A Two-Helix Minibinder on a Cyanobium Response Regulator

The target was a response regulator from an unclassified Cyanobium, one of a family of signalling proteins typically switched by phosphorylation of an aspartate. The sequence used may be a single domain of it: MSGHQKHLSVAVVDDDPRIRELLALELADLGSTATVYASAEELLVDPQCPGFDLLLLDLVLPGIDGFKALQRLRAKGHQGQIVIISANWNLGRSQQLIAAGANDYIVKTSLLEQLPELLANLLPGLKPCPGQERALQSA

The binder was a minibinder of 64 residues, and the starting design read: SEEERFFRRKAAEFEEALFRQMYDQARLEGRLTPEVEARARREAAETGIRWARRELELVLKRAQ

Everything that follows, structures and outcomes alike, was computed; no effect described here has been measured at the bench.

In the modelled complex, two binder helices lay against the target. On helix 1, F14 packed on target residues I19, L22 and L112, while M22 packed on A87 and T109 and made a backbone hydrogen bond to N88. K10 and E16 formed salt bridges with target E21 and R18. Q21 hydrogen-bonded to D14 and K108, and Q25 to N88. On helix 2, W51 packed on L22 and L112, R50 paired with E113 and R54 with E26. Two binder acids sat close to target acids: E13 near E21, and E55 near E26 and D29. This design was the first baseline, and each mutant was compared with the best design up to that point.

The first mutant carried M22K, on helix 1. Per the model, binding moved sharply downward relative to the baseline, which was kept. M22 had packed on target A87 and T109, with its backbone hydrogen-bonded to N88. For K22 the model settled on no trustworthy arrangement, so its new contacts cannot be read. A likely reason is that lysine put a charge where a greasy side chain had been packed.

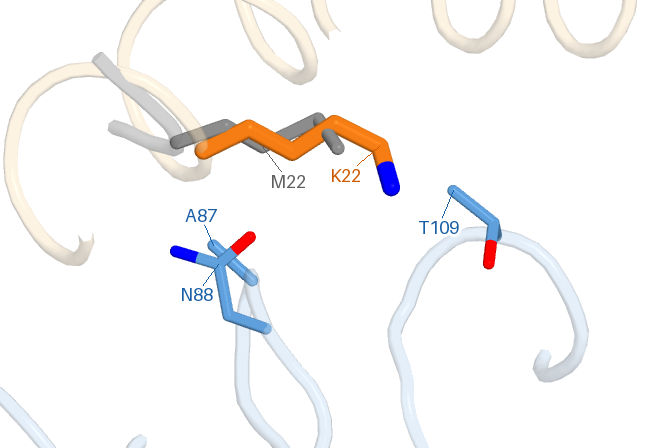
M22K on the earlier design's pose, with the old side chain in gray, the new one in orange and target residues A87, N88 and T109 in blue. These views use one predicted model apiece and draw its polar contacts as dashes; the text counts only contacts that most of the models share.

The E43L mutant changed helix 2. The mutation was predicted to render the binder less potent than the baseline, which stayed in place. E43 had only grazed target T109, and L43 found no lasting contact. Nearby, R53 came to pack on T109, but T47 lost its packing there and R50 its hydrogen bond to that residue's backbone. Q21 also lost its packing on I19. Leucine probably gained little because its greasy side chain met no target surface.

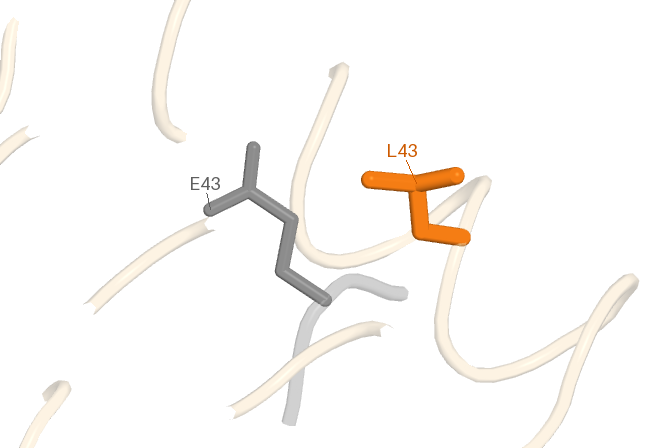
E43L, with the old binder laid onto the new pose; no target residue is close enough to be drawn.

R50T+R54K altered two helix 2 arginines together. The change was predicted to hurt binding, and the baseline was retained. R50 had bonded to the backbone of target T109 and paired with E113; R54 had paired with E26. Neither T50 nor K54 kept a steady contact. E57 gained a hydrogen bond to T109, while Q21, T47 and W51 each lost some packing. Threonine has no charge to offer E113, which may be part of the cause, but the pair does not show how much each mutation contributed.

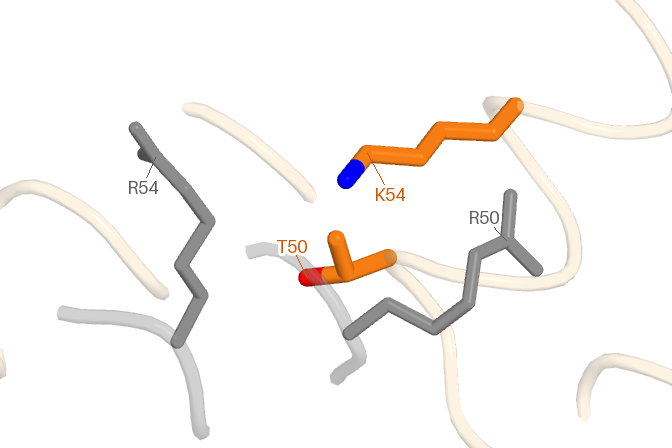
R50T+R54K, with the old binder laid onto the new pose; no target residue is close enough to be drawn.

F6H+E55R touched both helices. By prediction it was a neutral edit, about level with the baseline, and it was not carried forward. F6 had packed on target L25, and H6 lost that contact. At position 55, an acid facing E26 and D29 became an arginine that formed salt bridges with both and packed on L25. K10, L18 and Q21 each lost some packing. The new charge pairing may have offset those losses, though the two mutations were never separated.

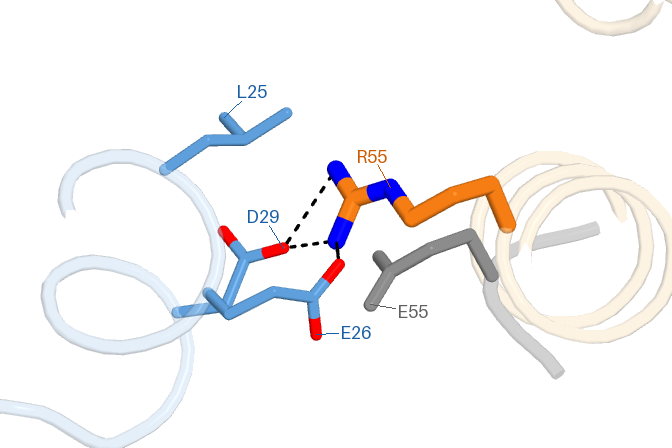
E55R, from the F6H+E55R mutant, beside target residues L25, E26 and D29.

F14G emptied a position on helix 1. Introduced into the binder, it gave a predicted affinity that was severely compromised, so the baseline did not change. F14 had packed on target I19, L22 and L112. With G14 the model gave no pose firm enough to interpret. Glycine has no side chain to fill the space of a phenyl ring, which probably explains much of the loss.

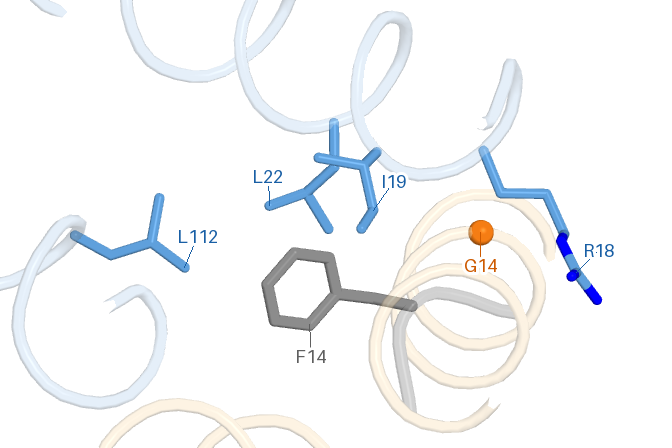
F14G on the earlier design's pose, with target residues R18, I19, L22 and L112.

R54M+E55P changed neighbouring residues on helix 2. Per the model, binding fell far below the baseline, which was kept. The salt bridge from R54 to target E26 disappeared, and neither M54 nor P55 made a steady contact. F14 gained packing on L23, but Q21 and T47 lost packing and R50 lost its bond to the backbone of T109. Proline is poorly tolerated within helices, so P55 may have disturbed helix 2; the shares of the two mutations remain unknown.

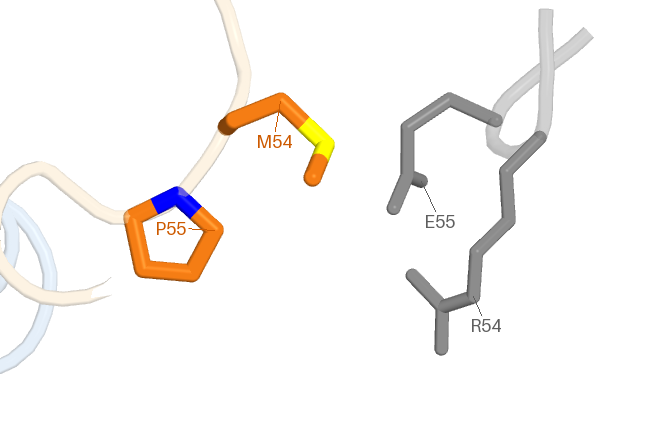
R54M+E55P, with the old binder laid onto the new pose; no target residue is close enough to be drawn.

Q21H+R50H placed a histidine on each helix. The mutant was predicted to be much less potent than the baseline, which stood. Q21 had hydrogen-bonded to target D14 and K108 and packed on I19, while R50 had held T109 and E113. Neither histidine could be placed with confidence. Histidine is shorter than arginine and often uncharged, so it is probably a weak substitute opposite E113, but this pair cannot say which mutation did the harm.

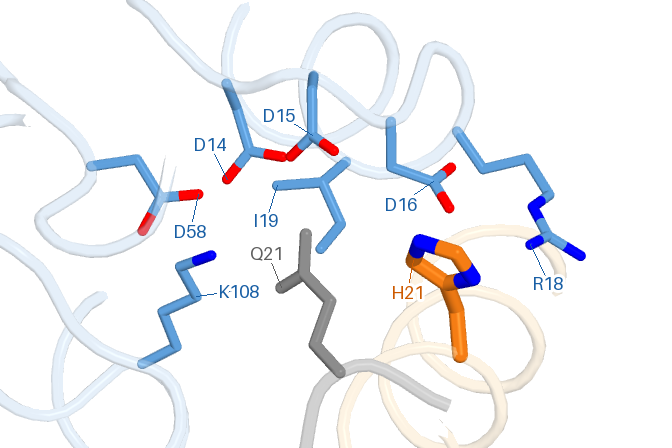
Q21H, from the Q21H+R50H mutant, on the earlier design's pose, with target residues D14, D15, D16, R18, I19, D58 and K108.

F14D+A17M altered two helix 1 positions that faced the target. The change was predicted to hurt binding badly, and the baseline remained. F14 had packed on I19, L22 and L112, and A17 on R18 and I19; the model offered no dependable placement for D14 or M17. An acid is a poor match for the greasy residues that F14 had covered. What M17 contributed cannot be separated out.

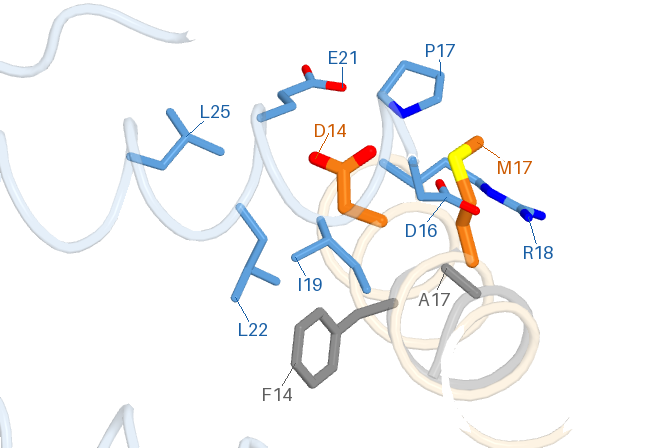
F14D+A17M on the earlier design's pose, with target residues D16, P17, R18, I19, E21, L22 and L25.

Q25E+A40L combined one mutation on each helix. It was a predicted downgrade, and the baseline was left alone. E25 kept the hydrogen bond to target N88 and packed on V60, but no longer packed on N88. Position 40 made no steady contact before or after. Elsewhere Q21 lost its packing on I19, T47 its packing on T109, and R50 its bond to the backbone of T109. The weaker prediction may reflect those losses, but the contacts do not assign it to either mutation.

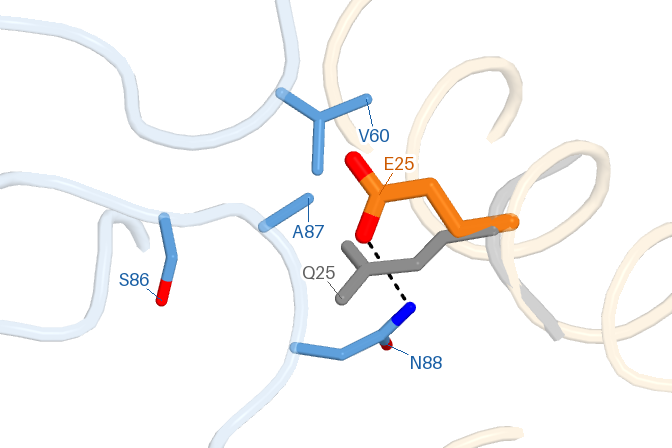
Q25E, from the Q25E+A40L mutant, with target residues V60, S86, A87 and N88.

R54Y tested position 54 by itself. Introduced into the binder, it gave a predicted affinity that was compromised, though not drastically, and the baseline was unchanged. R54 had formed a salt bridge with target E26; Y54 made no steady contact. Q25 gained a hydrogen bond to the backbone of A87, while Q21 and R50 lost packing on I19 and E113. The simplest inference is that tyrosine lacks the positive charge needed to pair with E26.

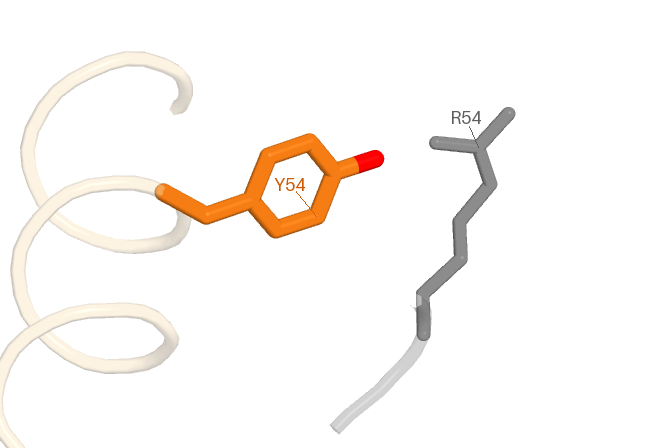
R54Y, with the old binder laid onto the new pose; no target residue is close enough to be drawn.

E13Y replaced an acid on helix 1. Per the model, binding moved upward, and this mutant became the baseline. E13 had packed on target R18 with its negative charge close to E21; Y13 still packed on R18. The pose shifted: F14 gained packing on R18 but lost I19, Q21 gained a hydrogen bond to D15, and Q25 gained one to the backbone of A87. K10 lost its contacts with E21. Relief from the like charge near E21 may have helped.

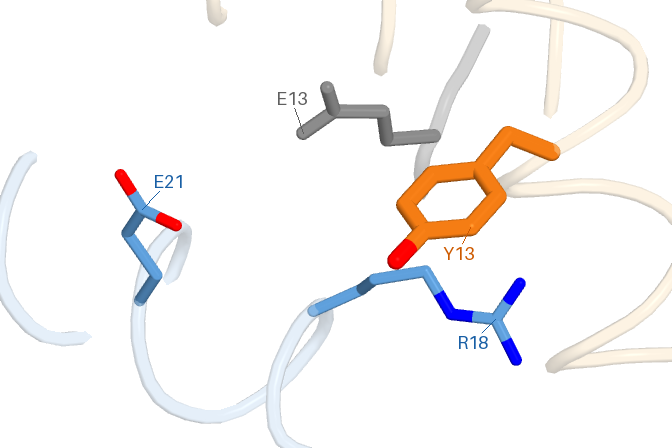
E13Y beside target residues R18 and E21.

E3Y, near the start of helix 1, was made on that new baseline. It was predicted to leave the binder about equally potent, and the baseline was kept. Neither E3 nor Y3 made a steady contact with the target. An aromatic ring with no target surface to cover would be expected to add little.

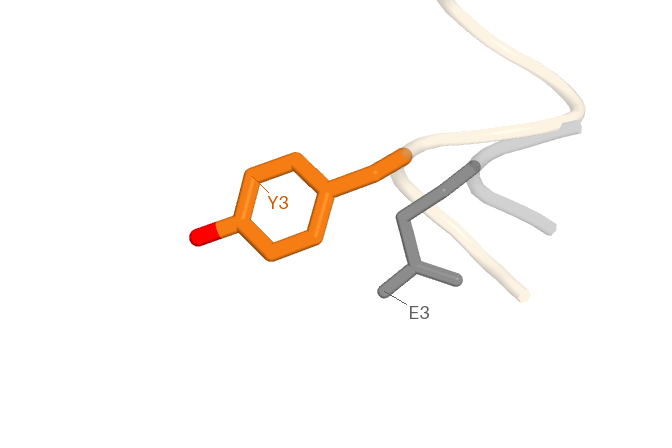
E3Y, with no target residue close enough to be drawn.

E15R reversed a charge on helix 1. The change was predicted to help binding, and it was carried forward into the baseline, alongside Y13. Neither E15 nor R15 touched the target steadily. Elsewhere, K10 regained its salt bridge with E21 and E55 packed on L25. Swapping an acid for a base may suit a target surface rich in acids, but no direct contact confirms this.

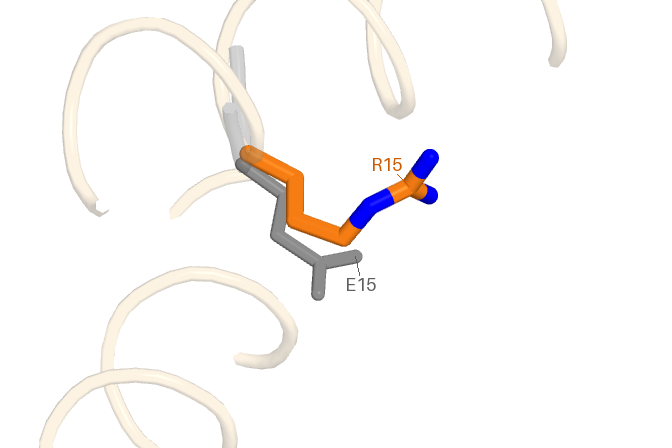
E15R, with no target residue close enough to be drawn.

A52G changed a small helix 2 residue that made no steady target contact. It was a severe predicted downgrade, and the baseline held. No reliable pose emerged for G52. Glycine makes helices more flexible, which could be the cause, but the contacts do not explain the result.

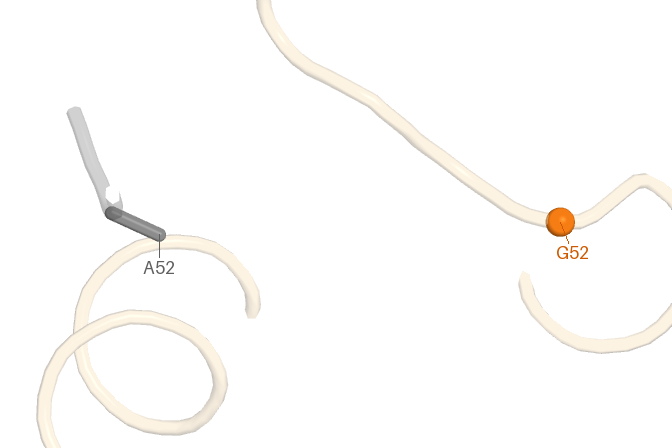
A52G on the earlier design's pose, with no target residue close enough to be drawn.

R50Y tested position 50 by itself. Introduced into the binder, it gave a predicted affinity that was heavily compromised, and the baseline was retained. R50 had bonded to the backbone of target T109 and formed a salt bridge with E113, whereas Y50 had no confidently modelled position. Tyrosine cannot supply the positive charge that paired with E113, a probable contributor to the loss.

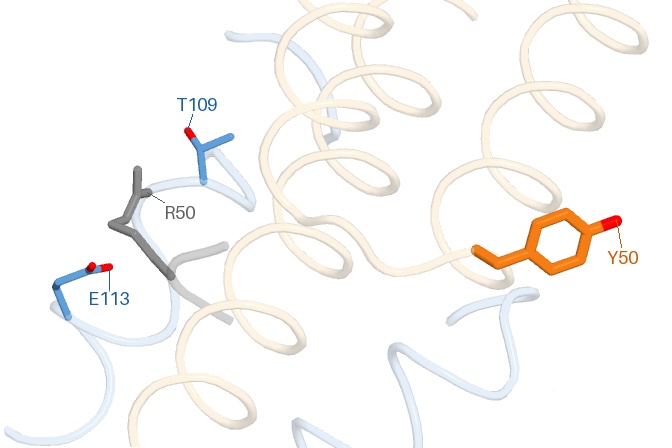
R50Y on the earlier design's pose, with target residues T109 and E113.

Y13E+A52G restored the original acid at position 13 and brought back the glycine at 52. Per the model, binding moved upward, and the mutant became the baseline. E13 packed on target R18, as Y13 had; G52 made no steady contact, and E55 lost its packing on L22. The contacts do not explain the gain. Since A52G had fared badly beside Y13, its effect appears to depend on its surroundings, but Y13E was not tried alone.

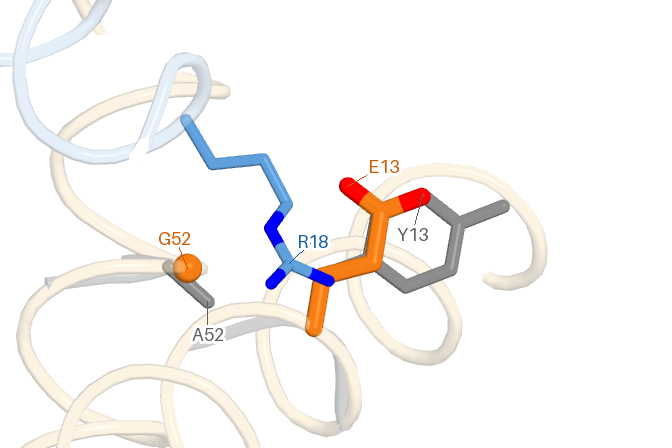
Y13E, from the Y13E+A52G mutant, beside target residue R18.

That mutant was the best design overall, predicted to bind far better than the start. It differed from the starting design only by E15R and A52G: SEEERFFRRKAAEFREALFRQMYDQARLEGRLTPEVEARARREAAETGIRWGRRELELVLKRAQ

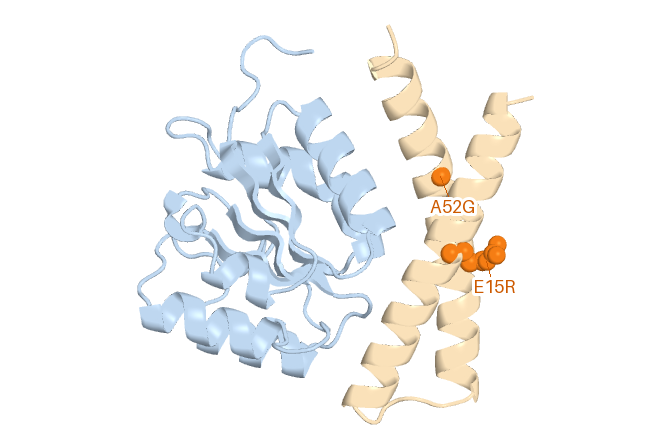
The whole final complex, with the target in pale blue, the binder in pale orange and the side chains that differ from the start as orange spheres.

Taken together, the predictions favor a binder that meets this target with greasy side chains flanked by well-placed charges. On helix 1, position 14 wants a large aromatic: F14 packed on R18 and L22 in the final model, and both glycine and aspartate, the latter alongside A17M, fared far worse. Position 22 favors methionine over lysine. Q21 and Q25 bonded to target residues around D14 and N88 and are sensible to keep, although their replacements were tested only in pairs.

On helix 2, position 50 wants arginine, for T109 and E113. Tyrosine failed there alone, and threonine and histidine did so in pairs. Position 54 also favors arginine, which reached E26 and D29 in the final model; tyrosine was worse alone, as were lysine and methionine in pairs. W51 packed across I19, L22, K108 and L112, but was never varied.

Some positions call for caution. Position 13 accepted either glutamate or tyrosine, depending on the rest of the sequence. Position 55 tolerated arginine alongside F6H, while proline there belonged to a pair that did much worse. E15R helped without touching the target, and A52G helped only in company with Y13E. What to avoid is clearer: charge or empty space in the greasy contacts, loss of the arginines facing target acids, and greasy additions, such as E43L, that meet no target surface.